A helical minibinder against a plant GTP-eEF1A C-terminal domain

The starting design is a 63-residue minibinder that lays two helices across the strands and neighbouring loops of its target, a GTP-eEF1A C-terminal domain-containing protein from flowering plants (Mesangiospermae). All structures and binding effects described here come from computational prediction, not laboratory measurement.

Target sequence: MLIMSLHAANPIGAFTEFNAQLQILELLDNAIFTAGYKAVLHIHSVVEECEIVDLIEEIDMKKAKVTDPKKKKSKRKPLFVKNGAVVVCRVQVTNLICIEKFSDFPQLGRFTLRTEGKTIAVGKVVDVPPVGRSTFSA

Starting binder: MDDDDDDDDAKEAAFEAFQEAVKEFLELQEAMAGGGGPEEAMEKAEEELLDAFLKLIDVLERN

Predicted starting complex, target first:
Amino acid sequence: MLIMSLHAANPIGAFTEFNAQLQILELLDNAIFTAGYKAVLHIHSVVEECEIVDLIEEIDMKKAKVTDPKKKKSKRKPLFVKNGAVVVCRVQVTNLICIEKFSDFPQLGRFTLRTEGKTIAVGKVVDVPPVGRSTFSA
Amino acid sequence: MDDDDDDDDAKEAAFEAFQEAVKEFLELQEAMAGGGGPEEAMEKAEEELLDAFLKLIDVLERN
């Protein structure tokens, strides 16, 4: 029997794409992290192959402290990032998975990425496609 | 408690805890790489790393 409180009607939170904030740990062989990077997503009890399809922005965690929030962020679209970077990116998974924004459902919005059995990144889901869609674009 | 001071302390503490969690996880992962070590220990360390990351992000995003 389904849990009736999973927001009803359709498979809300079933997507093949999402945006996430990632902390890159150590990539294998001093690789770089860029669009096209393939990994295995581990979220909750789900294990699925995924690919990074776009790097949206790199976040400087030490400079996130500002006295004036309006001063913020120089929004840079990186071509690649290296070990230790924090990046917002778009992730695509091979099959529909049950995910949600971390702010909405923490246990469905926290995950790790692995390559060759090693965890190379940890992450937080920050955005998902609009209701009724499994991807951001048609 | 009102806390401009507490806010900066919380950010520094969360950042330090996160850096320690990263270090400890990477050391464990490296030590286990040669032997297929105990999955439970790796899962626990990974969960702690995720917790530390998420806490840091939460602290950094507070208004």

The binder's first helix runs past target M61, Q23, L25 and T119. Its second sets L49, L50 and F53 against target V122, with acidic side chains around them pairing with target R110, R114 and K124. Each trial mutates the baseline, meaning the best design so far.

Trial 1 is F25→R/L50→P/I57→V. Binder F25 rests on target L25 and T119, L50 on target R110, F111, T112 and V122, and I57 on target Q21, M61 and K124. Following these mutations, the binder is predicted to bind far more weakly, and it has no reliable placement. Proline probably disrupts the second helix, though the other changes may also cost packing.

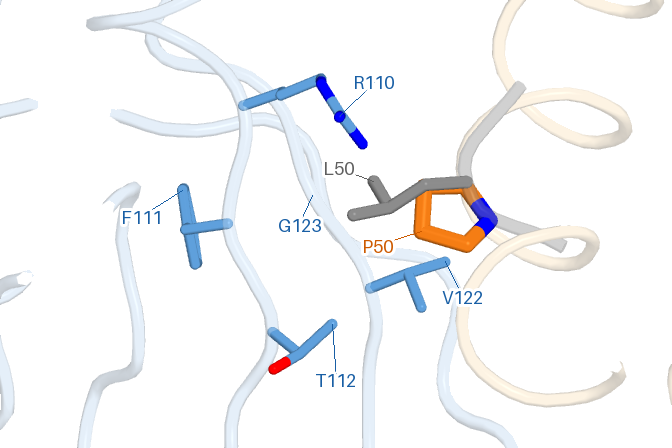
L50→P near target R110, F111, T112 and V122, with the old side chain gray, the new one orange and target residues blue. Each close-up shows one of several predicted models, with close polar atoms joined by dashes; the discussion ignores those that don't recur across predictions.

Trial 2 is F15→L/E46→M. Binder F15 touches target M61, while E46 meets target T112, hydrogen-bonds to T119 and forms a salt bridge with R114. If these mutations are made, binding is likely to be poorer. No dependable pose emerges, and the cause could be the smaller side chain at 15, the loss of polarity at 46, or both.

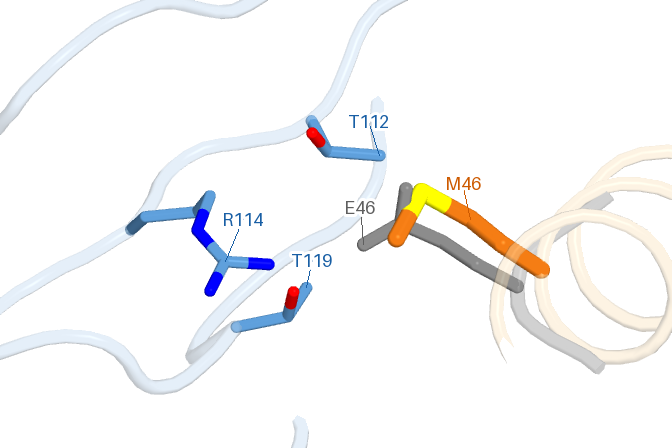
E46→M beside target T112, R114 and T119.

Trial 3 is Q29→K/D51→P. Binder Q29 lies against target K118 and hydrogen-bonds to the T119 backbone, and D51 pairs with target R110. Bearing these substitutions, the binder is expected to bind much less strongly. Its position becomes uncertain, plausibly because proline both removes a salt bridge and interrupts the helix's backbone hydrogen bonds. The lysine's share is unknown.

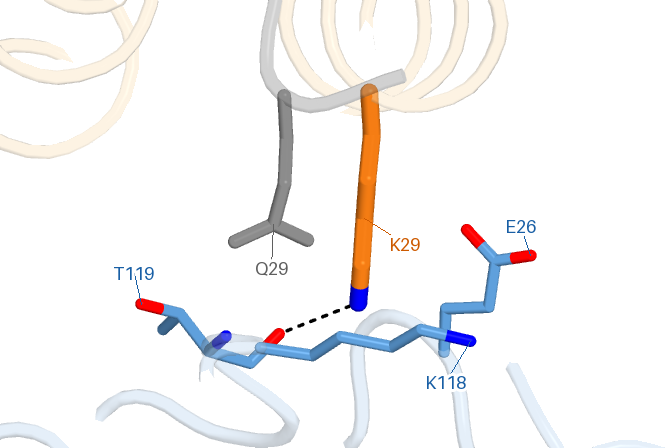
Q29→K with target E26, K118 and T119.

Trial 4, D51→I/F53→H, changes that same aspartate and the binder ring that covers target Q21, Q23, V122 and G123. Predicted affinity turns out far lower, with no convincing bound arrangement. Histidine is smaller and more polar than phenylalanine and may cover these strands poorly, while isoleucine cannot pair with an arginine.

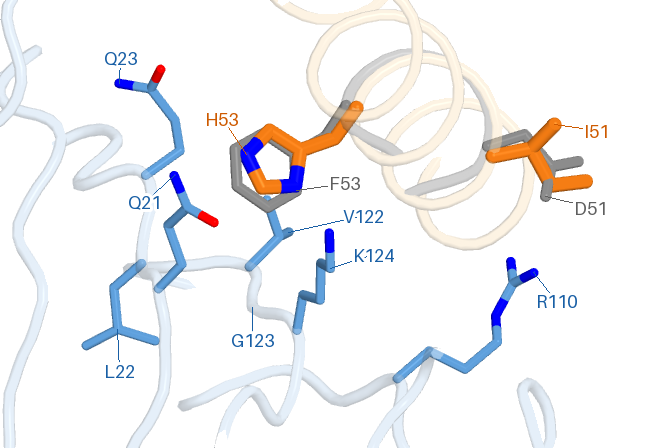
D51→I/F53→H laid onto the baseline pose, near target Q21, Q23, R110 and V122.

Trial 5 is I57→L/L60→M. Binder I57 sits among target Q21, M61 and K124, and L60 touches target M61 and A64. Following this pair, the modelled binder binds more strongly. L57 keeps the same partners and M60 contacts only target M61. Binder F53 gains target V86, while L50 loses target F111. The reshaped hydrophobic side chains may let the helix settle better, although neither can be credited alone. Both enter the baseline.

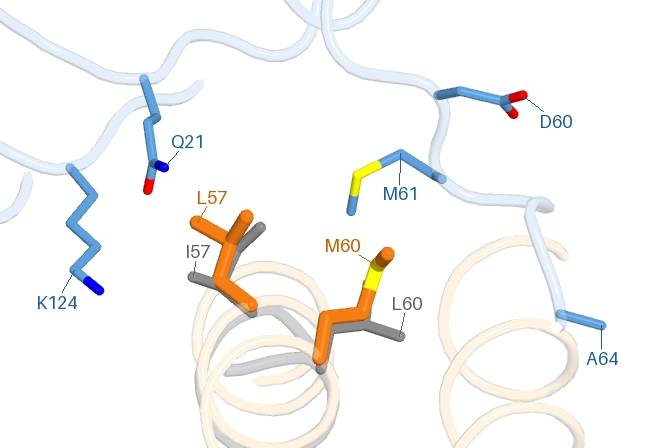
I57→L/L60→M against target Q21, M61, A64 and K124.

Trial 6 is D3→Q/E47→D/L57→D. Binder D3 has no steady partner, E47 pairs with target R110, and L57 lies on target Q21, M61 and K124. With these changes, binding is likely to be poorer. D47 keeps its salt bridge and adds a backbone hydrogen bond. D57 makes polar bonds to target Q21 and K124 but leaves M61, and binder F53 loses target Q21, L22 and V86. The new polar contacts apparently do not repay the lost packing.

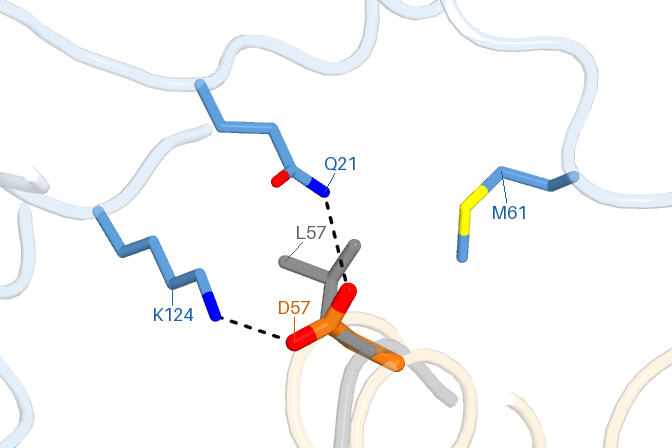
L57→D among target Q21, M61 and K124.

Trial 7 is D51→E/F53→N/L54→Y. Binder D51 pairs with target R110, F53 spans the strands, and L54 touches target F102, R110 and K124. Bearing these substitutions, the binder is predicted to bind far less strongly and cannot be placed with confidence. Asparagine probably leaves the ring's space unfilled, and tyrosine may crowd a site that fits leucine.

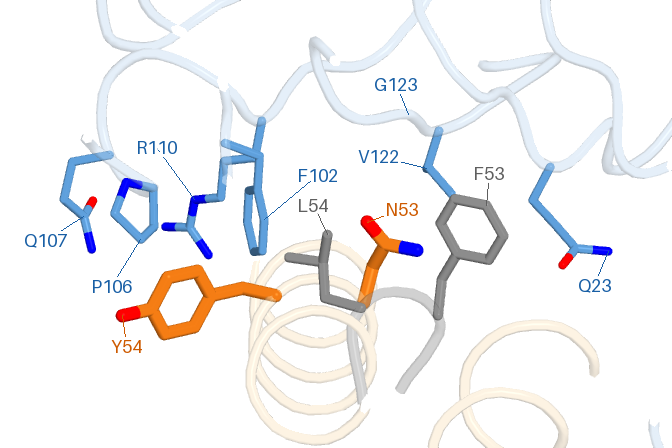
F53→N/L54→Y near target Q23, F102, R110 and V122.

Trial 8 is L49→F/D51→S. Binder L49 nestles against target L25 and V122, and D51 bridges to target R110. Computed affinity turns out much lower, without a settled pose. The ring may be too bulky for this hydrophobic patch, but its effect cannot be separated from the loss of the acid.

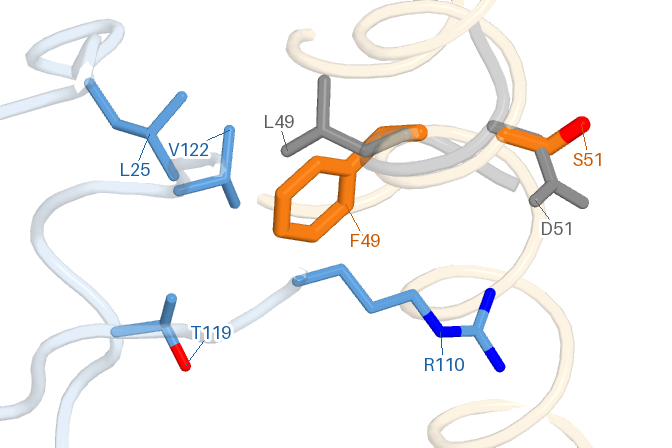
L49→F/D51→S with target L25, R110, T119 and V122.

Trial 9 is F53→L/L56→A. Binder F53 reaches target Q21, L22, Q23, V86, V122 and G123, and L56 touches target M61. Following these mutations, the binder is expected to bind far more weakly, and no clear binding mode remains. Both replacements are nonpolar but smaller, which suggests that this face needs volume and shape as well as hydrophobicity.

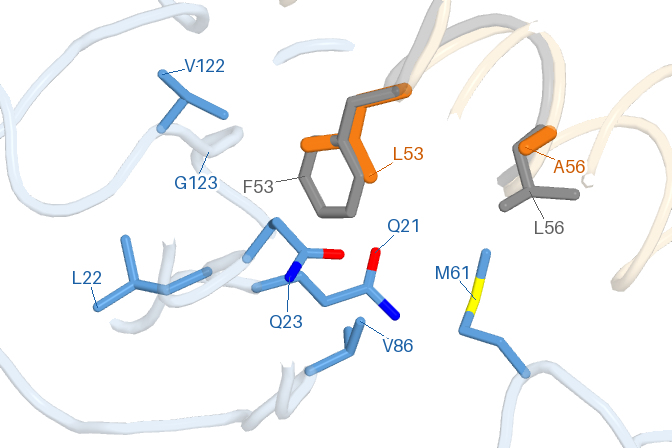
F53→L/L56→A facing target Q21, Q23, M61, V86 and V122.

Trial 10 is D3→E/E46→R/E47→D. Binder D3 makes no lasting contact, E46 engages target T112, R114 and T119, and E47 pairs with target R110. If these mutations are made, binding is likely to be comparable, so the baseline stays. D47 retains the salt bridge. R46 still touches target T112 but puts a positive charge near R114. That this is tolerated suggests the original salt bridge at 46 contributes little.

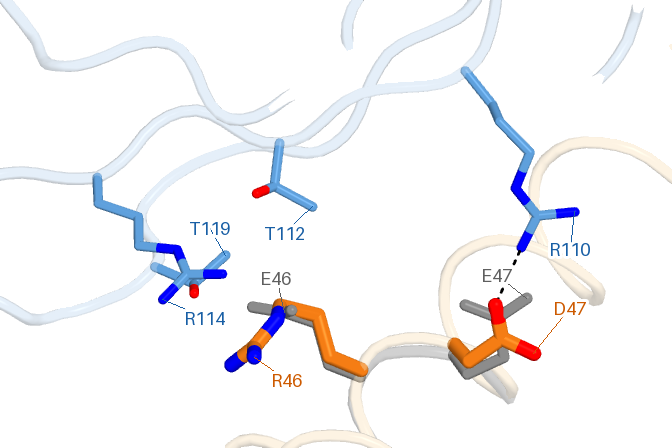
E46→R/E47→D beside target R110, T112, R114 and T119.

Trial 11 is F25→A/E47→R/F53→A. Binder F25 covers target L25 and T119, E47 pairs with target R110, and F53 lies across the strands. Bearing these substitutions, the modelled binder binds much less strongly and lacks a trustworthy pose. Removing both rings probably hollows out the interface, and the new arginine may repel target R110.

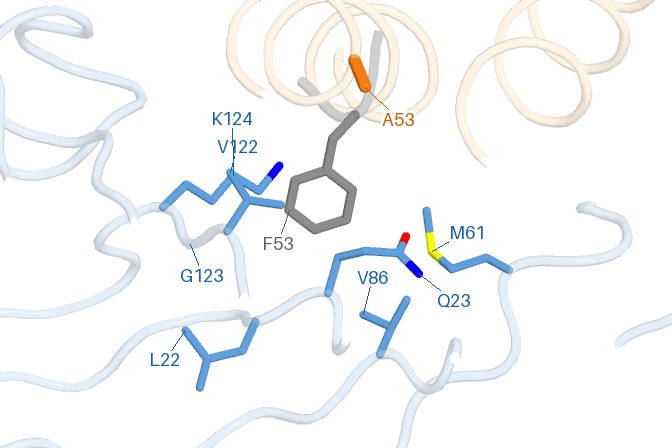
F53→A over target L22, Q23, V86, V122 and G123.

Trial 12 is E46→N/L50→G. Binder E46 meets target T112, R114 and T119, and L50 leans on target R110 and V122. Predicted affinity turns out far lower, and the placement is unresolved. Since position 46 can accept arginine, glycine is the likelier cause, as it removes a packing side chain and tends to loosen helices.

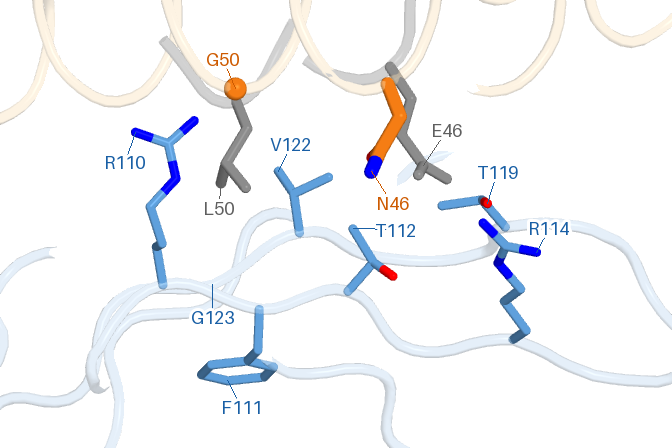
E46→N/L50→G laid onto the baseline pose, near target R110, T112, R114 and V122.

Trial 13, F18→G/E46→K, changes that glutamate again, along with the binder ring resting on target Q23. Following this pair, the binder is predicted to bind more weakly. G18 has no steady contact, K46 keeps only target T112, and binder L57 loses target M61. Given the earlier tolerance of a positive charge at 46, the missing ring or a less stable first helix seems the better explanation.

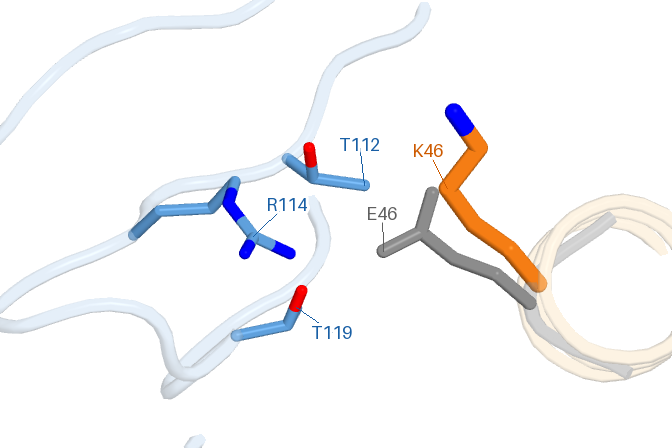
E46→K next to target T112, R114 and T119.

Trial 14 is D4→Y/F18→W/L56→I. Binder D4 is in a loop without a steady partner, F18 touches target Q23, and L56 touches target M61. If these mutations are made, binding is likely to be better. W18 hydrogen-bonds to target Q23 and extends its packing to M61 and V86. I56 keeps its partner, Y4 remains unengaged, and binder V22 eases away from target L25. Tryptophan's larger ring and NH group plausibly explain the gain, though it is not tested alone. All three are carried forward.

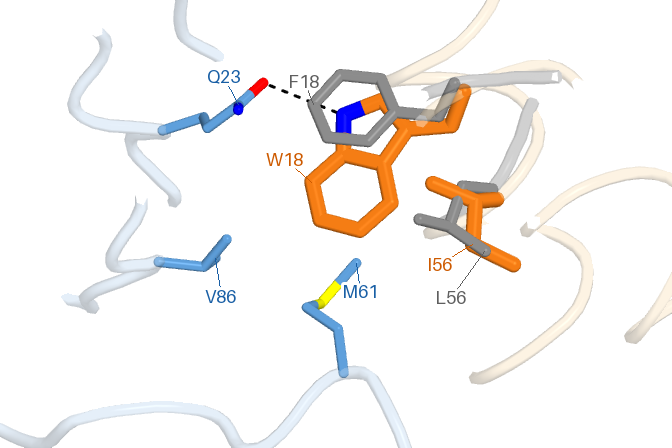
F18→W/L56→I against target Q23, M61 and V86.

Trial 15 is W18→Q/A33→Q/L49→A. Binder W18 spans target Q23, M61 and V86, A33 grazes target K118, and L49 contacts target L25 and V122. Bearing these substitutions, the binder is expected to bind far less strongly. Q18 keeps the hydrogen bond but none of the packing, Q33 still only grazes its partner, and A49 scarcely reaches target V122. Binder V22 and E46 gain some packing, while E61 loses a hydrogen bond to target Q21. Lost hydrophobic bulk at 18 and 49 probably dominates.

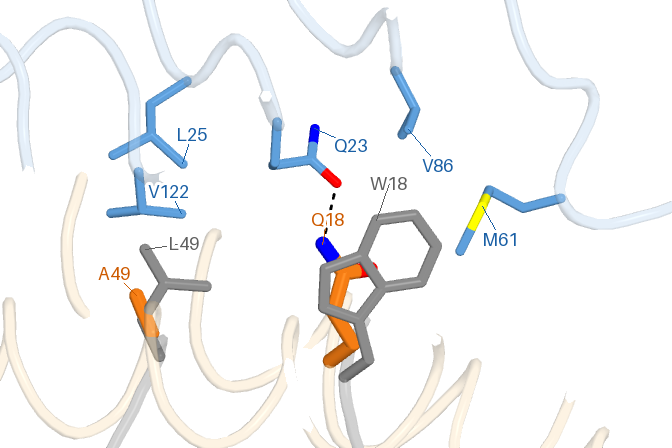
W18→Q/L49→A with target Q23, L25, M61, V86 and V122.

Trial 16 is W18→I/E46→W. Binder W18 lies on target Q23, M61 and V86, and E46 faces target T112, R114 and T119. Computed affinity turns out much lower, with no reliable pose. Isoleucine offers neither the broad ring nor its hydrogen bond, and a rigid tryptophan at 46 may not fit where a flexible arginine does.

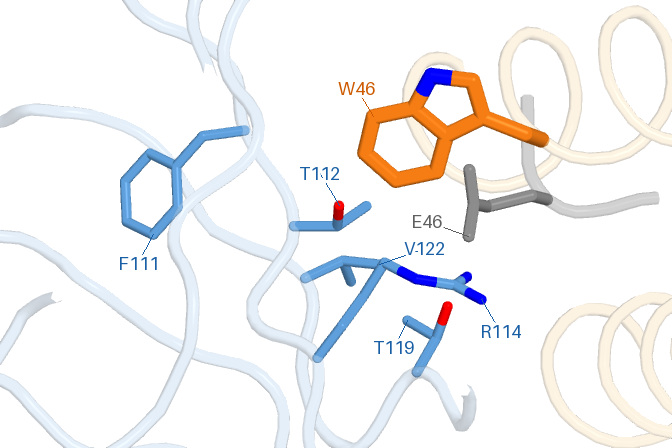
E46→W near target T112, R114, T119 and V122.

Trial 17 is L49→E/M60→I. Binder L49 sits on target L25 and V122, and in this baseline M60 touches both target M61 and A64. Following these mutations, the binder is predicted to bind far more weakly, and its position is uncertain. Burying a charge against nonpolar side chains is the likely penalty, though the branched isoleucine could contribute.

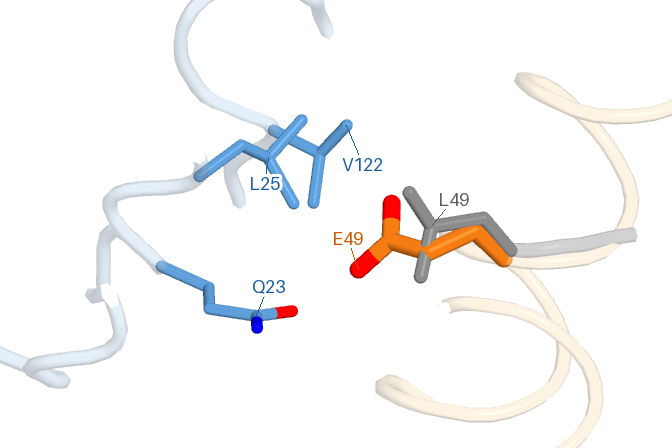
L49→E laid onto the baseline pose, beside target Q23, L25 and V122.

Trial 18 is V22→T/E30→R. Binder V22 only brushes target Q23 and L25, and E30 has no steady partner. With this pair, binding is likely to be better. T22 hydrogen-bonds to target Q23, and R30 forms a salt bridge with target E26. Threonine adds a hydroxyl while keeping valine's shape, and arginine brings a complementary charge to an acidic loop residue, so either or both may account for the gain. Both are kept.

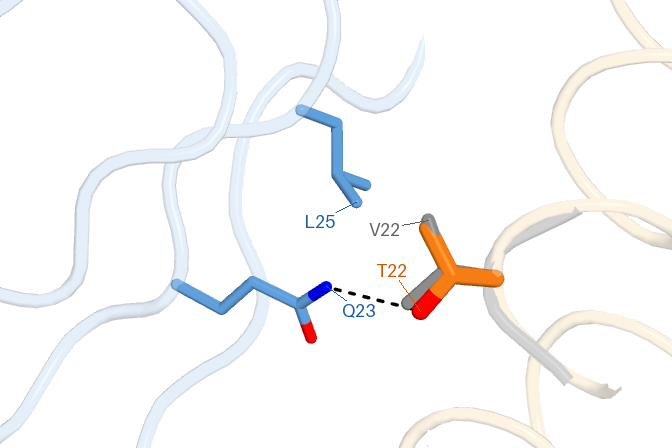
V22→T beside target Q23 and L25.

The best design is the one from trial 18, which carries D4→Y/F18→W/V22→T/E30→R/L56→I/I57→L/L60→M. It is predicted to bind far better than the start, with a confidently modelled interface.

Final binder: MDDYDDDDDAKEAAFEAWQEATKEFLELQRAMAGGGGPEEAMEKAEEELLDAFLKILDVMERN

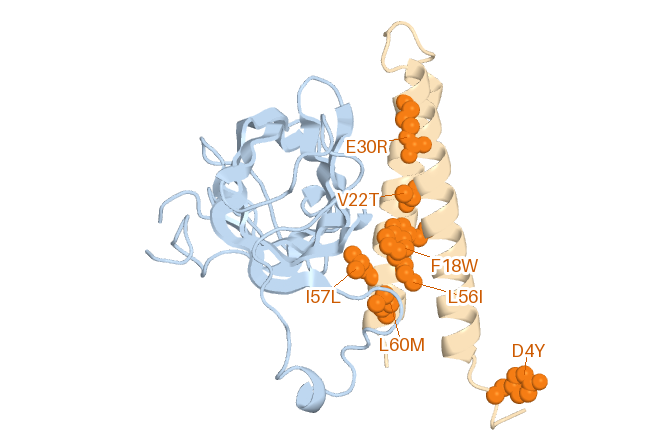
The whole final complex, with the target pale blue, the binder pale orange and side chains that differ from the start as orange spheres.

The predictions favor a well-filled hydrophobic face over the target's strands, although every trial combines mutations and individual preferences remain inferences. At its center is binder F53, spanning target Q21, L22, Q23, V86 and V122. Leucines at binder 49, 50 and 54 extend the face over target L25, V122, R110 and F102, with binder F25 alongside. Around target M61, the favored binder residues are F15, W18, I56, L57 and M60, with the tryptophan also bonding to target Q23.

Polar contacts appear most useful when they add to this packing without replacing it. The favored design places binder T22 at target Q23, Q29 at the target T119 backbone and R30 at target E26. It keeps acids at binder 47 and 51 for target R110, and at 61 for target K124. Either acid seems to serve at binder 47, and binder 46 accepts glutamate or arginine. The predictions argue against proline or glycine in the helices, smaller side chains at binder 18 or 53, a charge at 49 or 57, and either shrinking or enlarging the leucine at 49.